# Side chains at the interface of a minibinder with YhcF

A tyrosine on a helix of the target, next to a second tyrosine, offers a binder both an aromatic face and a hydroxyl group. The target is the GntR-family DNA-binding transcriptional regulator YhcF from *Gracilibacillus halotolerans*, or possibly one domain of it, and the binder is a helical protein of 88 residues. Every structure and every verdict on binding here comes from computation, not experiment.

Target sequence: MSNSLRDDIPLFQQIAEMIETSIAEDNLTADEKVPSTNELAKYYQINPATAAKGINLLVDQGIIYKKRGVGMFVTKEAKDIILSKKKENFFKDFVKPMLEEAERIDFNKKTIIHWIEEESE

Starting binder: MSEEEIERELEERIRGLIYLVNKIESIGEEERRTGDEDVRELLERYKKLAEREAAEQLAFVEEHDGDSDPGAYARWRARMVLHELSRQ

Here is the predicted structure of the unmutated complex.
């Protein structure tokens, strides 16, 4: 069985994340065709059901749409949806862990604020 | 060229592009694995040649492929692999 993908994240989630990242970075753009589940399964050597699960997450989120008999395509709203989701999760994913670590080691929050201001110059 | 000849040429280029993408990734993995600086430099030169060829094949595929399933995969993977090159 292929281990070309990471072991610490479910395979279907990794497929979805690669496509999301590609859209955020403009490697896939609105109304462009997304690789089919069969192509994804073929080249990543994974179960087609696993590839389909990853794609269906993106369909459910409005990032990809299906044209019956033709394939799957990036929605016009995809990039905005992805970026909005990242912004909504920014505190939970980055700020909260940073603040928890700072508290754990008794780090001065004013120093952190100073660094942020210096980097933003 | 006939439409059939163009379609066959495109199919060959798509297949070659996928091969080059896989080759570039394989070379990158070996670069990270090796502790020998001379080997790493040789691999980097080989990778750059493969990247240049992949960029040429990608340009052909982007110009001539409508929306075939293999073409969609090839373009996607090639754009991701070559993304670092475009930022240099």
């Amino acid at each position: 069985m292929s281990n070309s993908l990471r072991d610490d994240i479910p395979l279907f989630q990794q497929i979805a994340e690669m496509i999301e990242t590609s859209i955020a970075e403009d490697n896939l753009t609105a109304d462009e065709k997304v690789p089919s589940t069969n192509e994804l399964a073929k080249y990543y050597q994974i179960n087609p059901a696993t590839a389909a699960k990853g794609i269906n997450l993106l369909v459910d989120q409005g990032i990809i749409y299906k044209k019956r008999g033709v394939g799957m395509f990036v929605t016009k709203e995809a990039k905005d949806i992805i970026l909005s989701k990242k912004k909504e999760n920014f505190f939970k994913d980055f700020v909260k862990p940073m603040l928890e670590e700072a508290e754990r080691i008794d780090f001065n929050k004013k120093t952190i604020i100073h660094w942020i201001e210096e980097e933003s110059e | 060229m006939s439409e059939e000849e163009i379609e066959r040429e495109l199919e060959e280029r798509i297949r070659g592009l996928i091969y080059l993408v896989n080759k570039i990734e394989s070379i990158g993995e070996e670069e990270r694995r090796t502790g020998d600086e001379d080997v790493r430099e040789l691999l980097e030169r080989y990778k750059k040649l493969a990247e240049r060829e992949a960029a040429e094949q990608l340009a052909f595929v982007e110009e001539h492929d409508g929306d075939s399933d293999p073409g969609a995969y090839a373009r996607w993977r090639a754009r991701m692999v070559l993304h670092e090159l475009s930022r240099q």

The starting binder engages mainly through its third helix, with Trp76 lying among the target's Met18, Ser22, Leu28, Pro35, Leu40 and Tyr44. Each candidate introduces mutations into the best design so far and is compared with it.

## 1. Positions 67 and 69

The first candidate has glutamate in place of Asp67 and threonine in place of Asp69. Asp67, in a loop, hydrogen-bonds through backbone to the target's Lys33, while Asp69 forms a salt bridge with that lysine and touches the target's Glu39.

The pair is predicted to weaken binding and is dropped. The candidate has no reliably modelled position on the target. Removing the charge facing Lys33 is a plausible cause, although the mutations are not separated.

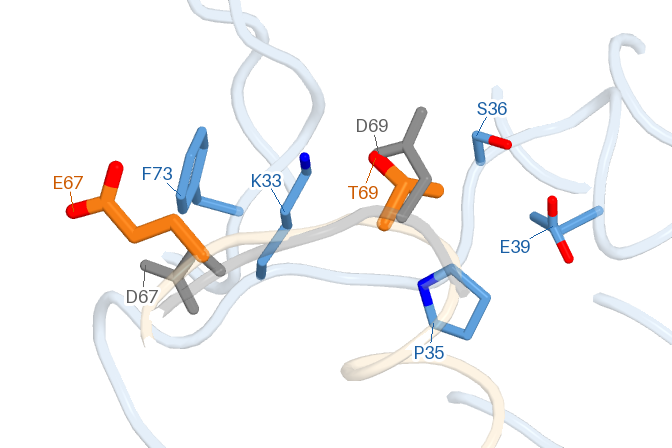
Glutamate and threonine (orange) in place of Asp67 and Asp69 (gray), overlaid on the earlier pose near target Lys33 and Glu39 (blue). The close-ups each come from a single predicted structure, whose polar contacts are dashed; some don't hold up in repeat predictions, and the text doesn't count them.

## 2. Positions 49 and 73

Methionine in place of Leu49 accompanies phenylalanine in place of Tyr73. Leu49 has no lasting target contact, whereas Tyr73 rests against the target's Pro35 and Tyr43.

A large predicted gain follows, and both mutations are carried forward. Met49 stays off the interface, and Phe73 meets the target's Glu39 and Tyr43. That tyrosine loses binder Ile18 but gains hydrogen bonds from binder Asn22 and Arg77. Shedding a hydroxyl may let the ring settle into a mostly nonpolar surface, though Met49 could contribute indirectly.

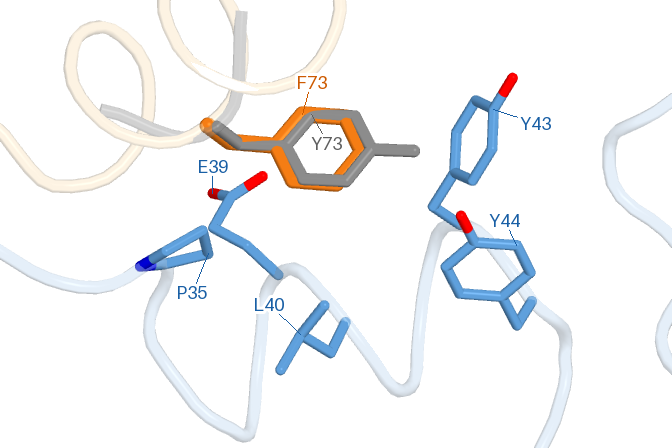
Phenylalanine in place of Tyr73, with target Pro35, Glu39 and Tyr43.

## 3. Positions 22 and 73

This candidate carries aspartate in place of Asn22 and asparagine in place of Phe73. Asn22 hydrogen-bonds to the target's Tyr43, and Phe73 lies against the same residue and Glu39.

It underperforms badly in silico and is discarded. No dependable bound arrangement emerges. A small polar amide probably cannot replace the ring's nonpolar surface, but the new charge at 22 may share the blame.

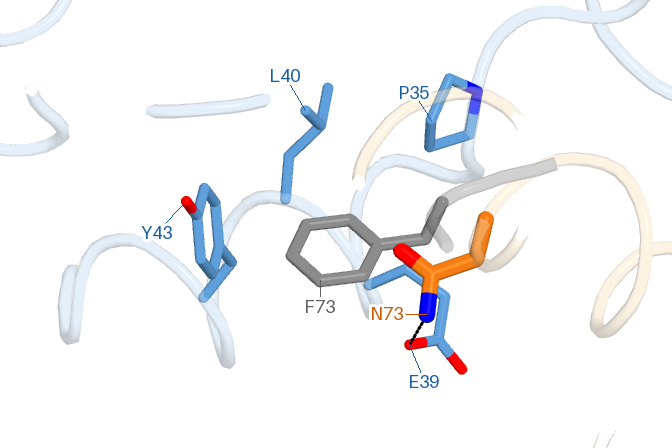
Asparagine in place of Phe73, with target Pro35, Glu39, Leu40 and Tyr43.

## 4. Positions 25 and 76

Here the binder has threonine in place of Glu25 and methionine in place of Trp76. Glu25 grazes the target's Ser2 and Tyr43. Trp76 contacts the target's Met18, Ile19, Leu28, Pro35, Leu40 and Tyr44 and hydrogen-bonds to its Ser22.

The combination is predicted to be harmful, so neither is kept. Thr25 touches the target's Ser2 and Asn3. Met76 stays in the pocket but loses Leu40, Tyr44 and the hydrogen bond, while binder Arg77 leaves target Tyr43. An underfilled pocket is the likelier explanation.

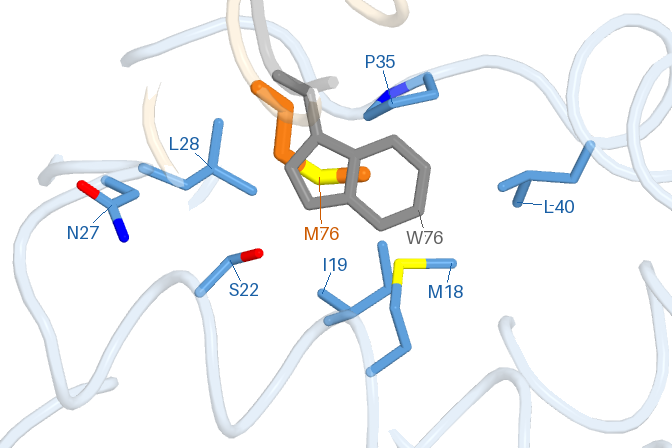
Methionine in place of Trp76, with target Met18, Ile19, Ser22, Leu28 and Pro35.

## 5. Position 72

The mutation is valine in place of Ala72, a third-helix residue touching the target's Lys33.

Valine is predicted to strengthen binding and joins the best design so far. It extends the contact to the target's Val34 and Pro35, and binder Phe73 now reaches target Leu40, although Arg77 loses its hydrogen bond to target Tyr43. The branched side chain appears to fill space beside this loop that a methyl group leaves empty.

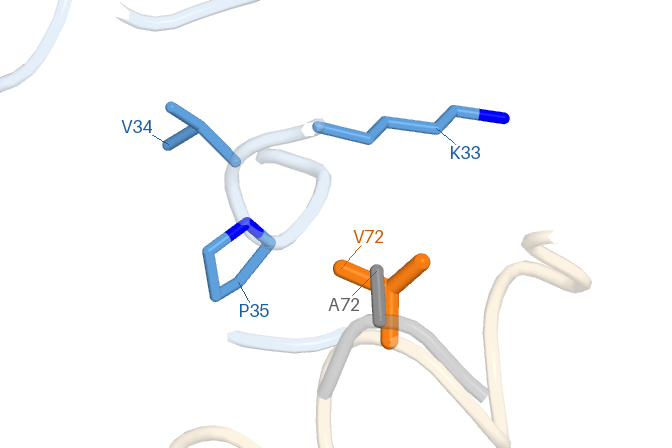
Valine in place of Ala72, with target Lys33, Val34 and Pro35.

## 6. Positions 15 and 70

Tyrosine in place of Arg15 is paired with threonine in place of Pro70. Arg15 has no persistent partner on the target, and Pro70 only brushes the target's Glu39.

The result is a large predicted loss, and the candidate is set aside. Tyr15 also finds no partner, Thr70 remains marginal, and binder Phe73 loses target Leu40. These small shifts do not explain so large an effect.

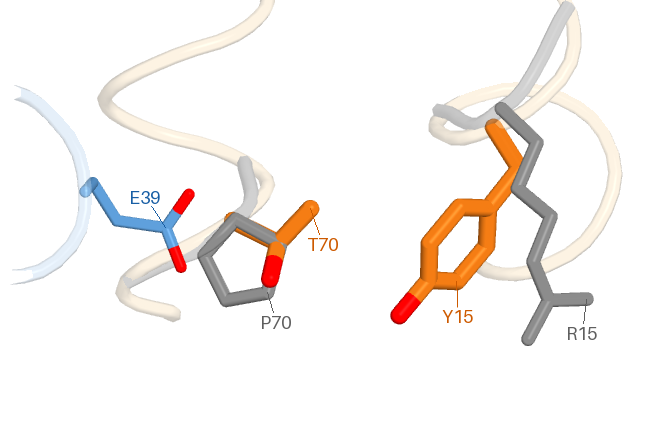
Tyrosine in place of Arg15 and threonine in place of Pro70, with target Glu39.

## 7. Position 22

Next comes lysine in place of Asn22, the first-helix residue hydrogen-bonded to the target's Tyr43.

The mutation is predicted to be harmless but brings no benefit, so asparagine stays. Lysine lies against the tyrosine without the hydrogen bond, suggesting that this bond is replaceable.

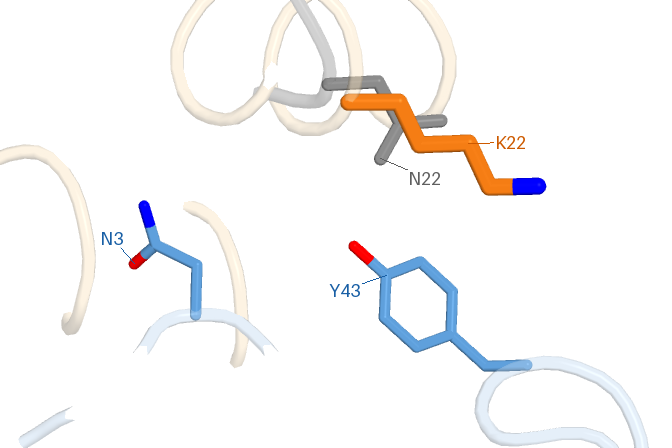
Lysine in place of Asn22, with target Asn3 and Tyr43.

## 8. Position 23

This candidate has arginine in place of Lys23, which makes no sustained target contact.

Predicted binding is essentially unchanged, and lysine remains. Arginine keeps the positive charge and likewise stays clear of the target.

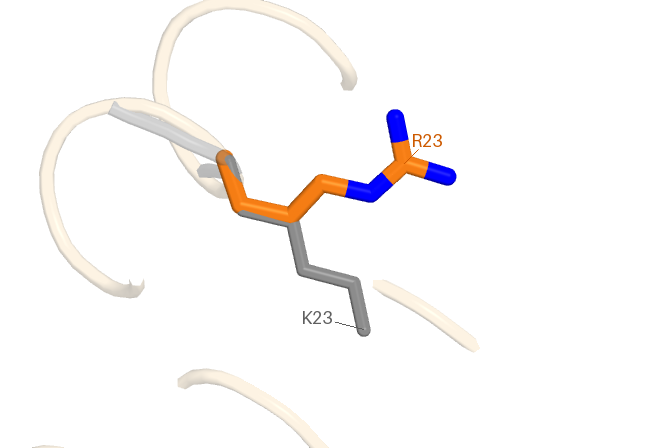
Arginine in place of Lys23, with no target residue close enough to draw.

## 9. Positions 25 and 29

Leucine in place of Glu25 comes with aspartate in place of Glu29. Binder Glu25 skims the target's N-terminus and Tyr43, while Glu29 has no regular partner.

The candidate performs about equally in silico and is not adopted. Leu25 meets the target's Met1 and Asn3, Asp29 stays unengaged, and binder Arg77 hydrogen-bonds to the backbone of target Ser2. Chain ends are often mobile, which may make such contacts worth little.

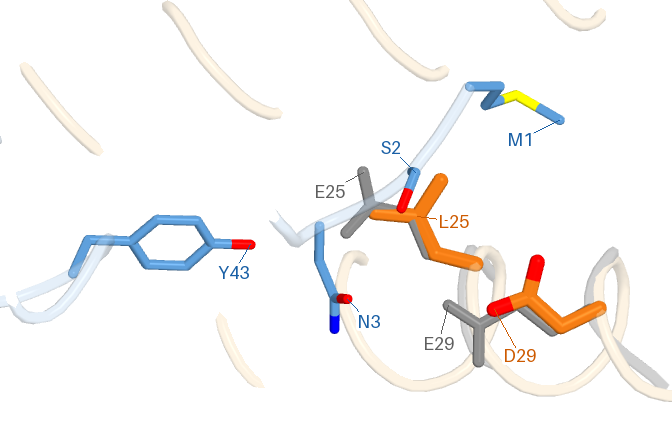
Leucine in place of Glu25 and aspartate in place of Glu29, with target Met1, Ser2, Asn3 and Tyr43.

## 10. Position 41

Arginine in place of Glu41 reverses a charge on the second helix, at a position without lasting target contacts.

There is neither a predicted gain nor a loss, and glutamate is retained. Arginine also misses the target, presumably leaving its charge too distant to matter.

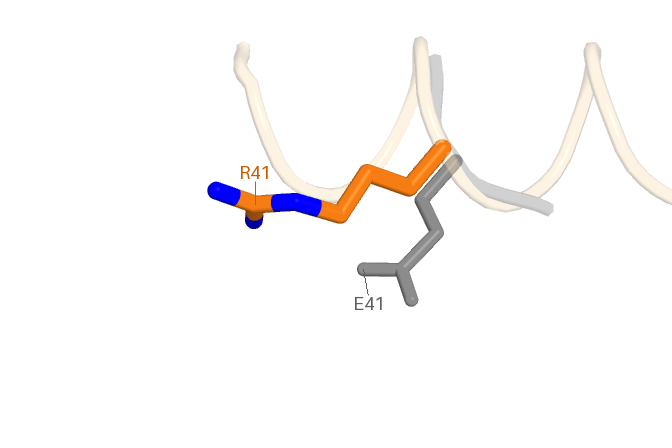
Arginine in place of Glu41, with no target residue within drawing range.

## 11. Position 29

The binder now receives isoleucine in place of Glu29, a first-helix residue outside the interface.

This is predicted to be neutral and is not carried forward. Isoleucine just reaches the target's Met1, probably burying too little surface to help.

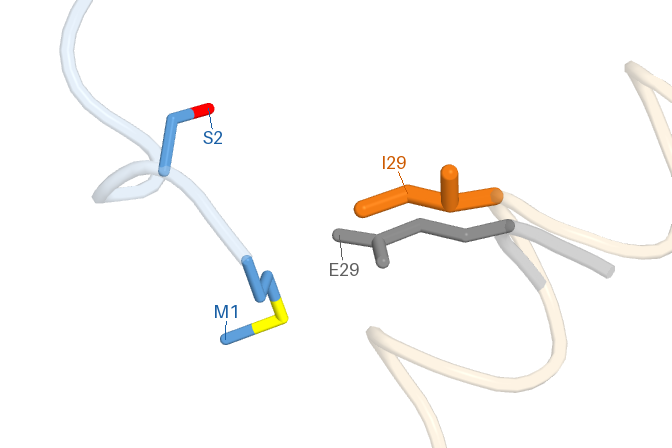
Isoleucine in place of Glu29, with target Met1 and Ser2.

## 12. Position 75

This candidate has glutamine in place of Arg75, which lightly touches the target's Glu32.

It underperforms in silico, so arginine stays. Glutamine makes no consistent target contact, and binder Val72 loses target Val34. Even a glancing arginine may attract the glutamate enough to steady this edge of the interface.

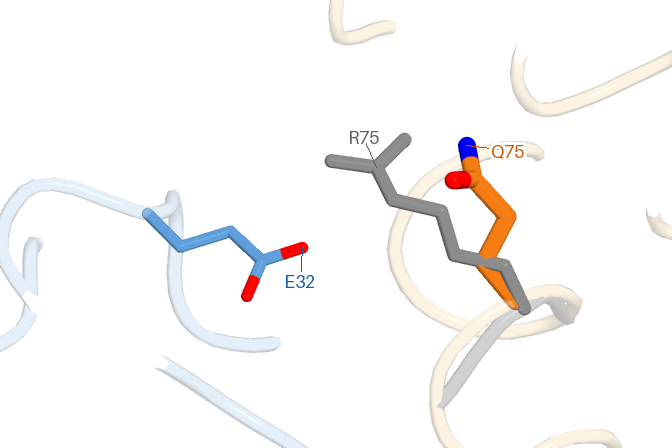
Glutamine in place of Arg75, with target Glu32.

## 13. Positions 70 and 77

Threonine in place of Pro70 returns, now with tyrosine in place of Arg77. Pro70 is in marginal contact with the target's Glu39, and Arg77 leans on its Tyr43.

Together they are predicted to be helpful, giving a new best design so far. Thr70 remains peripheral, while Tyr77 touches and hydrogen-bonds to the target's Asn3. On the binder's first helix, Ile14 reaches target Tyr43 and Glu11 forms a salt bridge with target Lys42, although Arg15 also approaches that positive charge. Binder Asn22 loses its bond to Tyr43, and Asp67 loses some contact with target Lys33.

The gain may reflect this repositioning, but neither mutation is isolated. Threonine's presence here hints that Tyr15 was the problem in candidate 6.

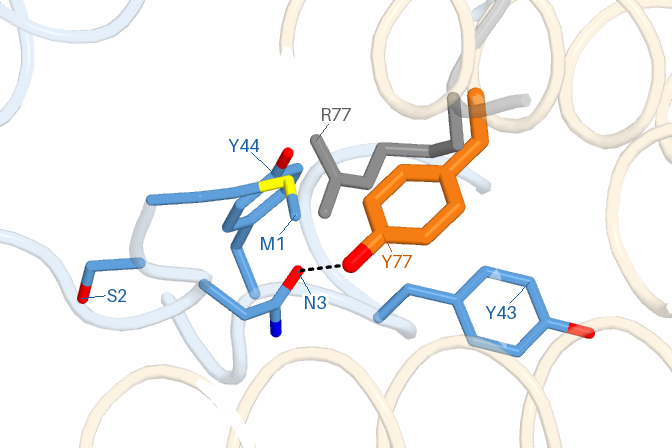
Tyrosine in place of Arg77, with target Asn3, Tyr43 and Tyr44.

## 14. Position 18

The mutation is arginine in place of Ile18, which sits against the target's Asn3 and Tyr43.

Arginine is predicted to weaken binding and is rejected. It and binder Tyr77 both touch and hydrogen-bond to target Tyr43, but binder Arg15 leaves that tyrosine and Val21 leaves target Ser2. A long, charged side chain may disturb the first helix's fit more than the extra bonds repay.

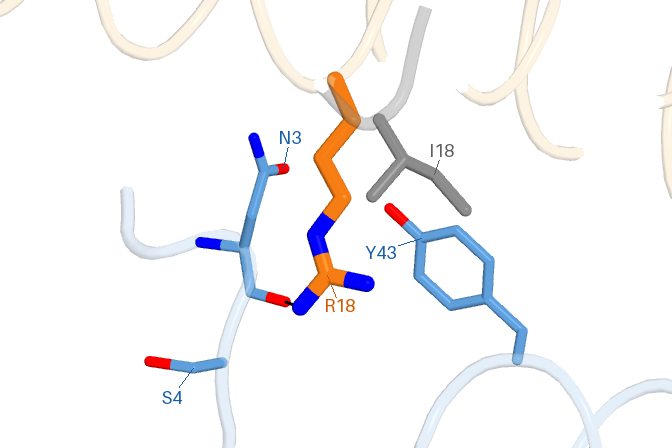
Arginine in place of Ile18, with target Asn3, Ser4 and Tyr43.

## 15. Positions 70 and 73

Lysine in place of Thr70 is combined with methionine in place of Phe73. Thr70 grazes the target's Glu39, and Phe73 contacts its Glu39, Leu40, Tyr43 and Tyr44.

Predicted binding stays level, and neither mutation is retained. Lys70 forms a salt bridge with target Glu39 and a hydrogen bond to Tyr43, but lies near the like-charged Lys42. Met73 gains target Pro35 while giving up Leu40 and Tyr44. Gains and losses may cancel, or methionine may simply be hydrophobic enough.

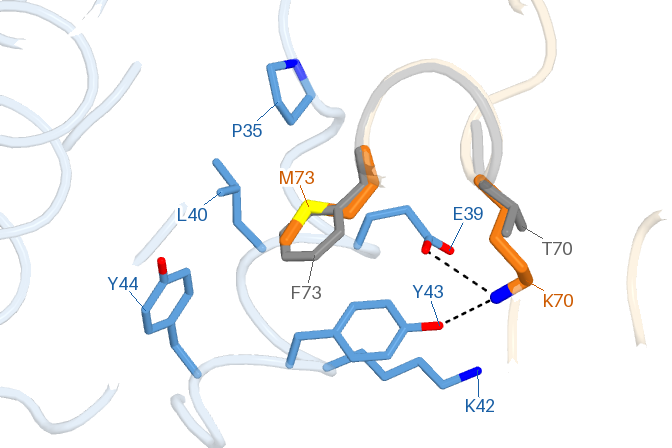
Lysine in place of Thr70 and methionine in place of Phe73, with target Pro35, Glu39, Lys42 and Tyr43.

## 16. Position 76

This candidate has leucine in place of Trp76, which occupies the target's nonpolar pocket and hydrogen-bonds to its Ser22.

The predicted loss is large, and tryptophan is kept. Leucine touches only the target's Asn27, Leu28 and Pro35, abandoning Met18, Ile19, Leu40, Tyr44 and the hydrogen bond. Binder Met80 reaches target Met18, evidently without compensating. Together with the methionine result, this suggests that the pocket needs the indole's breadth and perhaps its NH group.

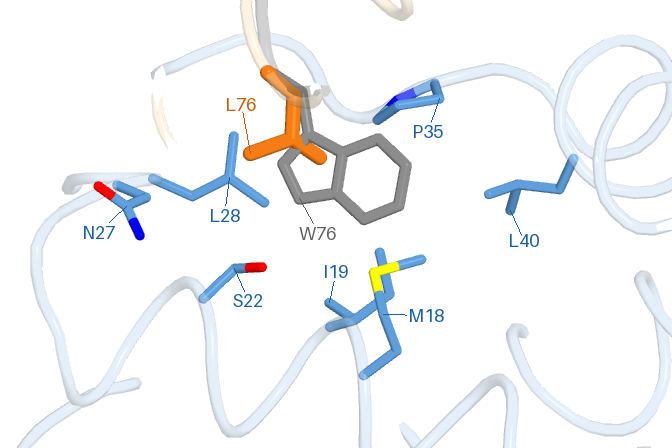
Leucine in place of Trp76, with target Met18, Ser22, Asn27, Leu28 and Pro35.

## 17. Positions 14 and 80

Methionine in place of Ile14 accompanies alanine in place of Met80. Ile14 rests on the target's Tyr43, and Met80 skims its Met18, Ser22, Asn27 and Tyr44.

The pair is predicted to be harmless, without benefit, and is not kept. Met14 preserves the tyrosine contact, and Ala80 meets target Met1. Met80 therefore seems to contribute little at the pocket's rim.

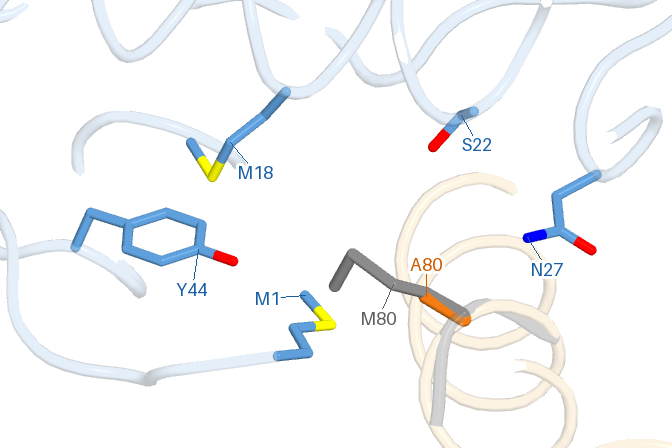
Alanine in place of Met80, with target Met1, Met18, Ser22, Asn27 and Tyr44.

## 18. Positions 18 and 25

The binder has leucine in place of Ile18 and histidine in place of Glu25. Ile18 touches the target's Asn3 and Tyr43, while Glu25 hydrogen-bonds to its Ser2.

In silico the candidate matches the best design so far, which stands. Leu18 keeps target Tyr43, and His25 only brushes target Met1 and Ser4. Binder Tyr77 loses its bond to target Asn3, while Glu84 gains one to target Ser2. Contacts with the N-terminus appear interchangeable.

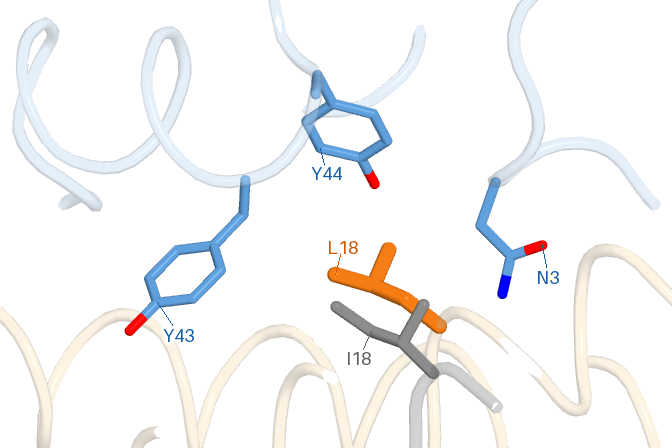
Leucine in place of Ile18, with target Asn3, Tyr43 and Tyr44.

## What the target favors

The overall best design is candidate 13, which differs from the start by Met49, Thr70, Val72, Phe73 and Tyr77. It far outperforms the start in silico, and its interface is predicted with confidence.

Final binder: MSEEEIERELEERIRGLIYLVNKIESIGEEERRTGDEDVRELLERYKKMAEREAAEQLAFVEEHDGDSDTGVFARWYARMVLHELSRQ

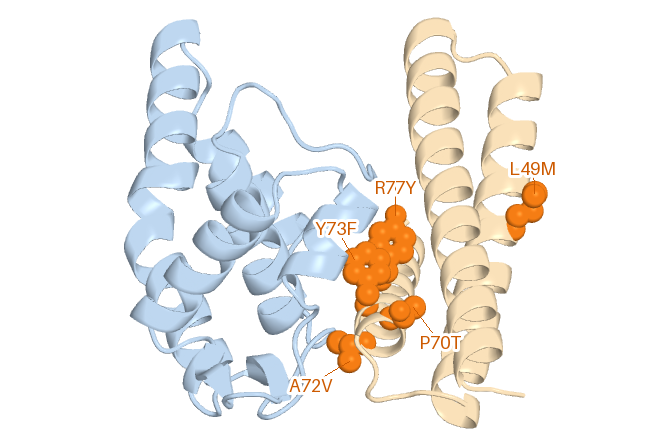
The final complex, with the target in pale blue, the binder in pale orange and side chains that differ from the start as orange spheres.

The predictions favor an interface carried by the binder's third helix. Tryptophan at 76 fills the pocket and hydrogen-bonds to target Ser22. Position 73 suits a large hydrophobic side chain, such as phenylalanine, beside target Leu40 and Tyr43, and valine at 72 fits the target loop from Lys33 to Pro35. Tyrosine at 77 is favored in combination with Thr70.

Around this core, the predictions favor arginine at 75, which joins Arg79 in salt bridges to target Glu32, retention of the aspartates at 67 and 69, and nonpolar residues at 14 and 18 against target Tyr43. They argue against shrinking Trp76, placing arginine at 18 and, less certainly, putting a small polar residue at 73 or tyrosine at 15. Changes to distant charges, or extra contacts with the target's N-terminus alone, bring little predicted benefit.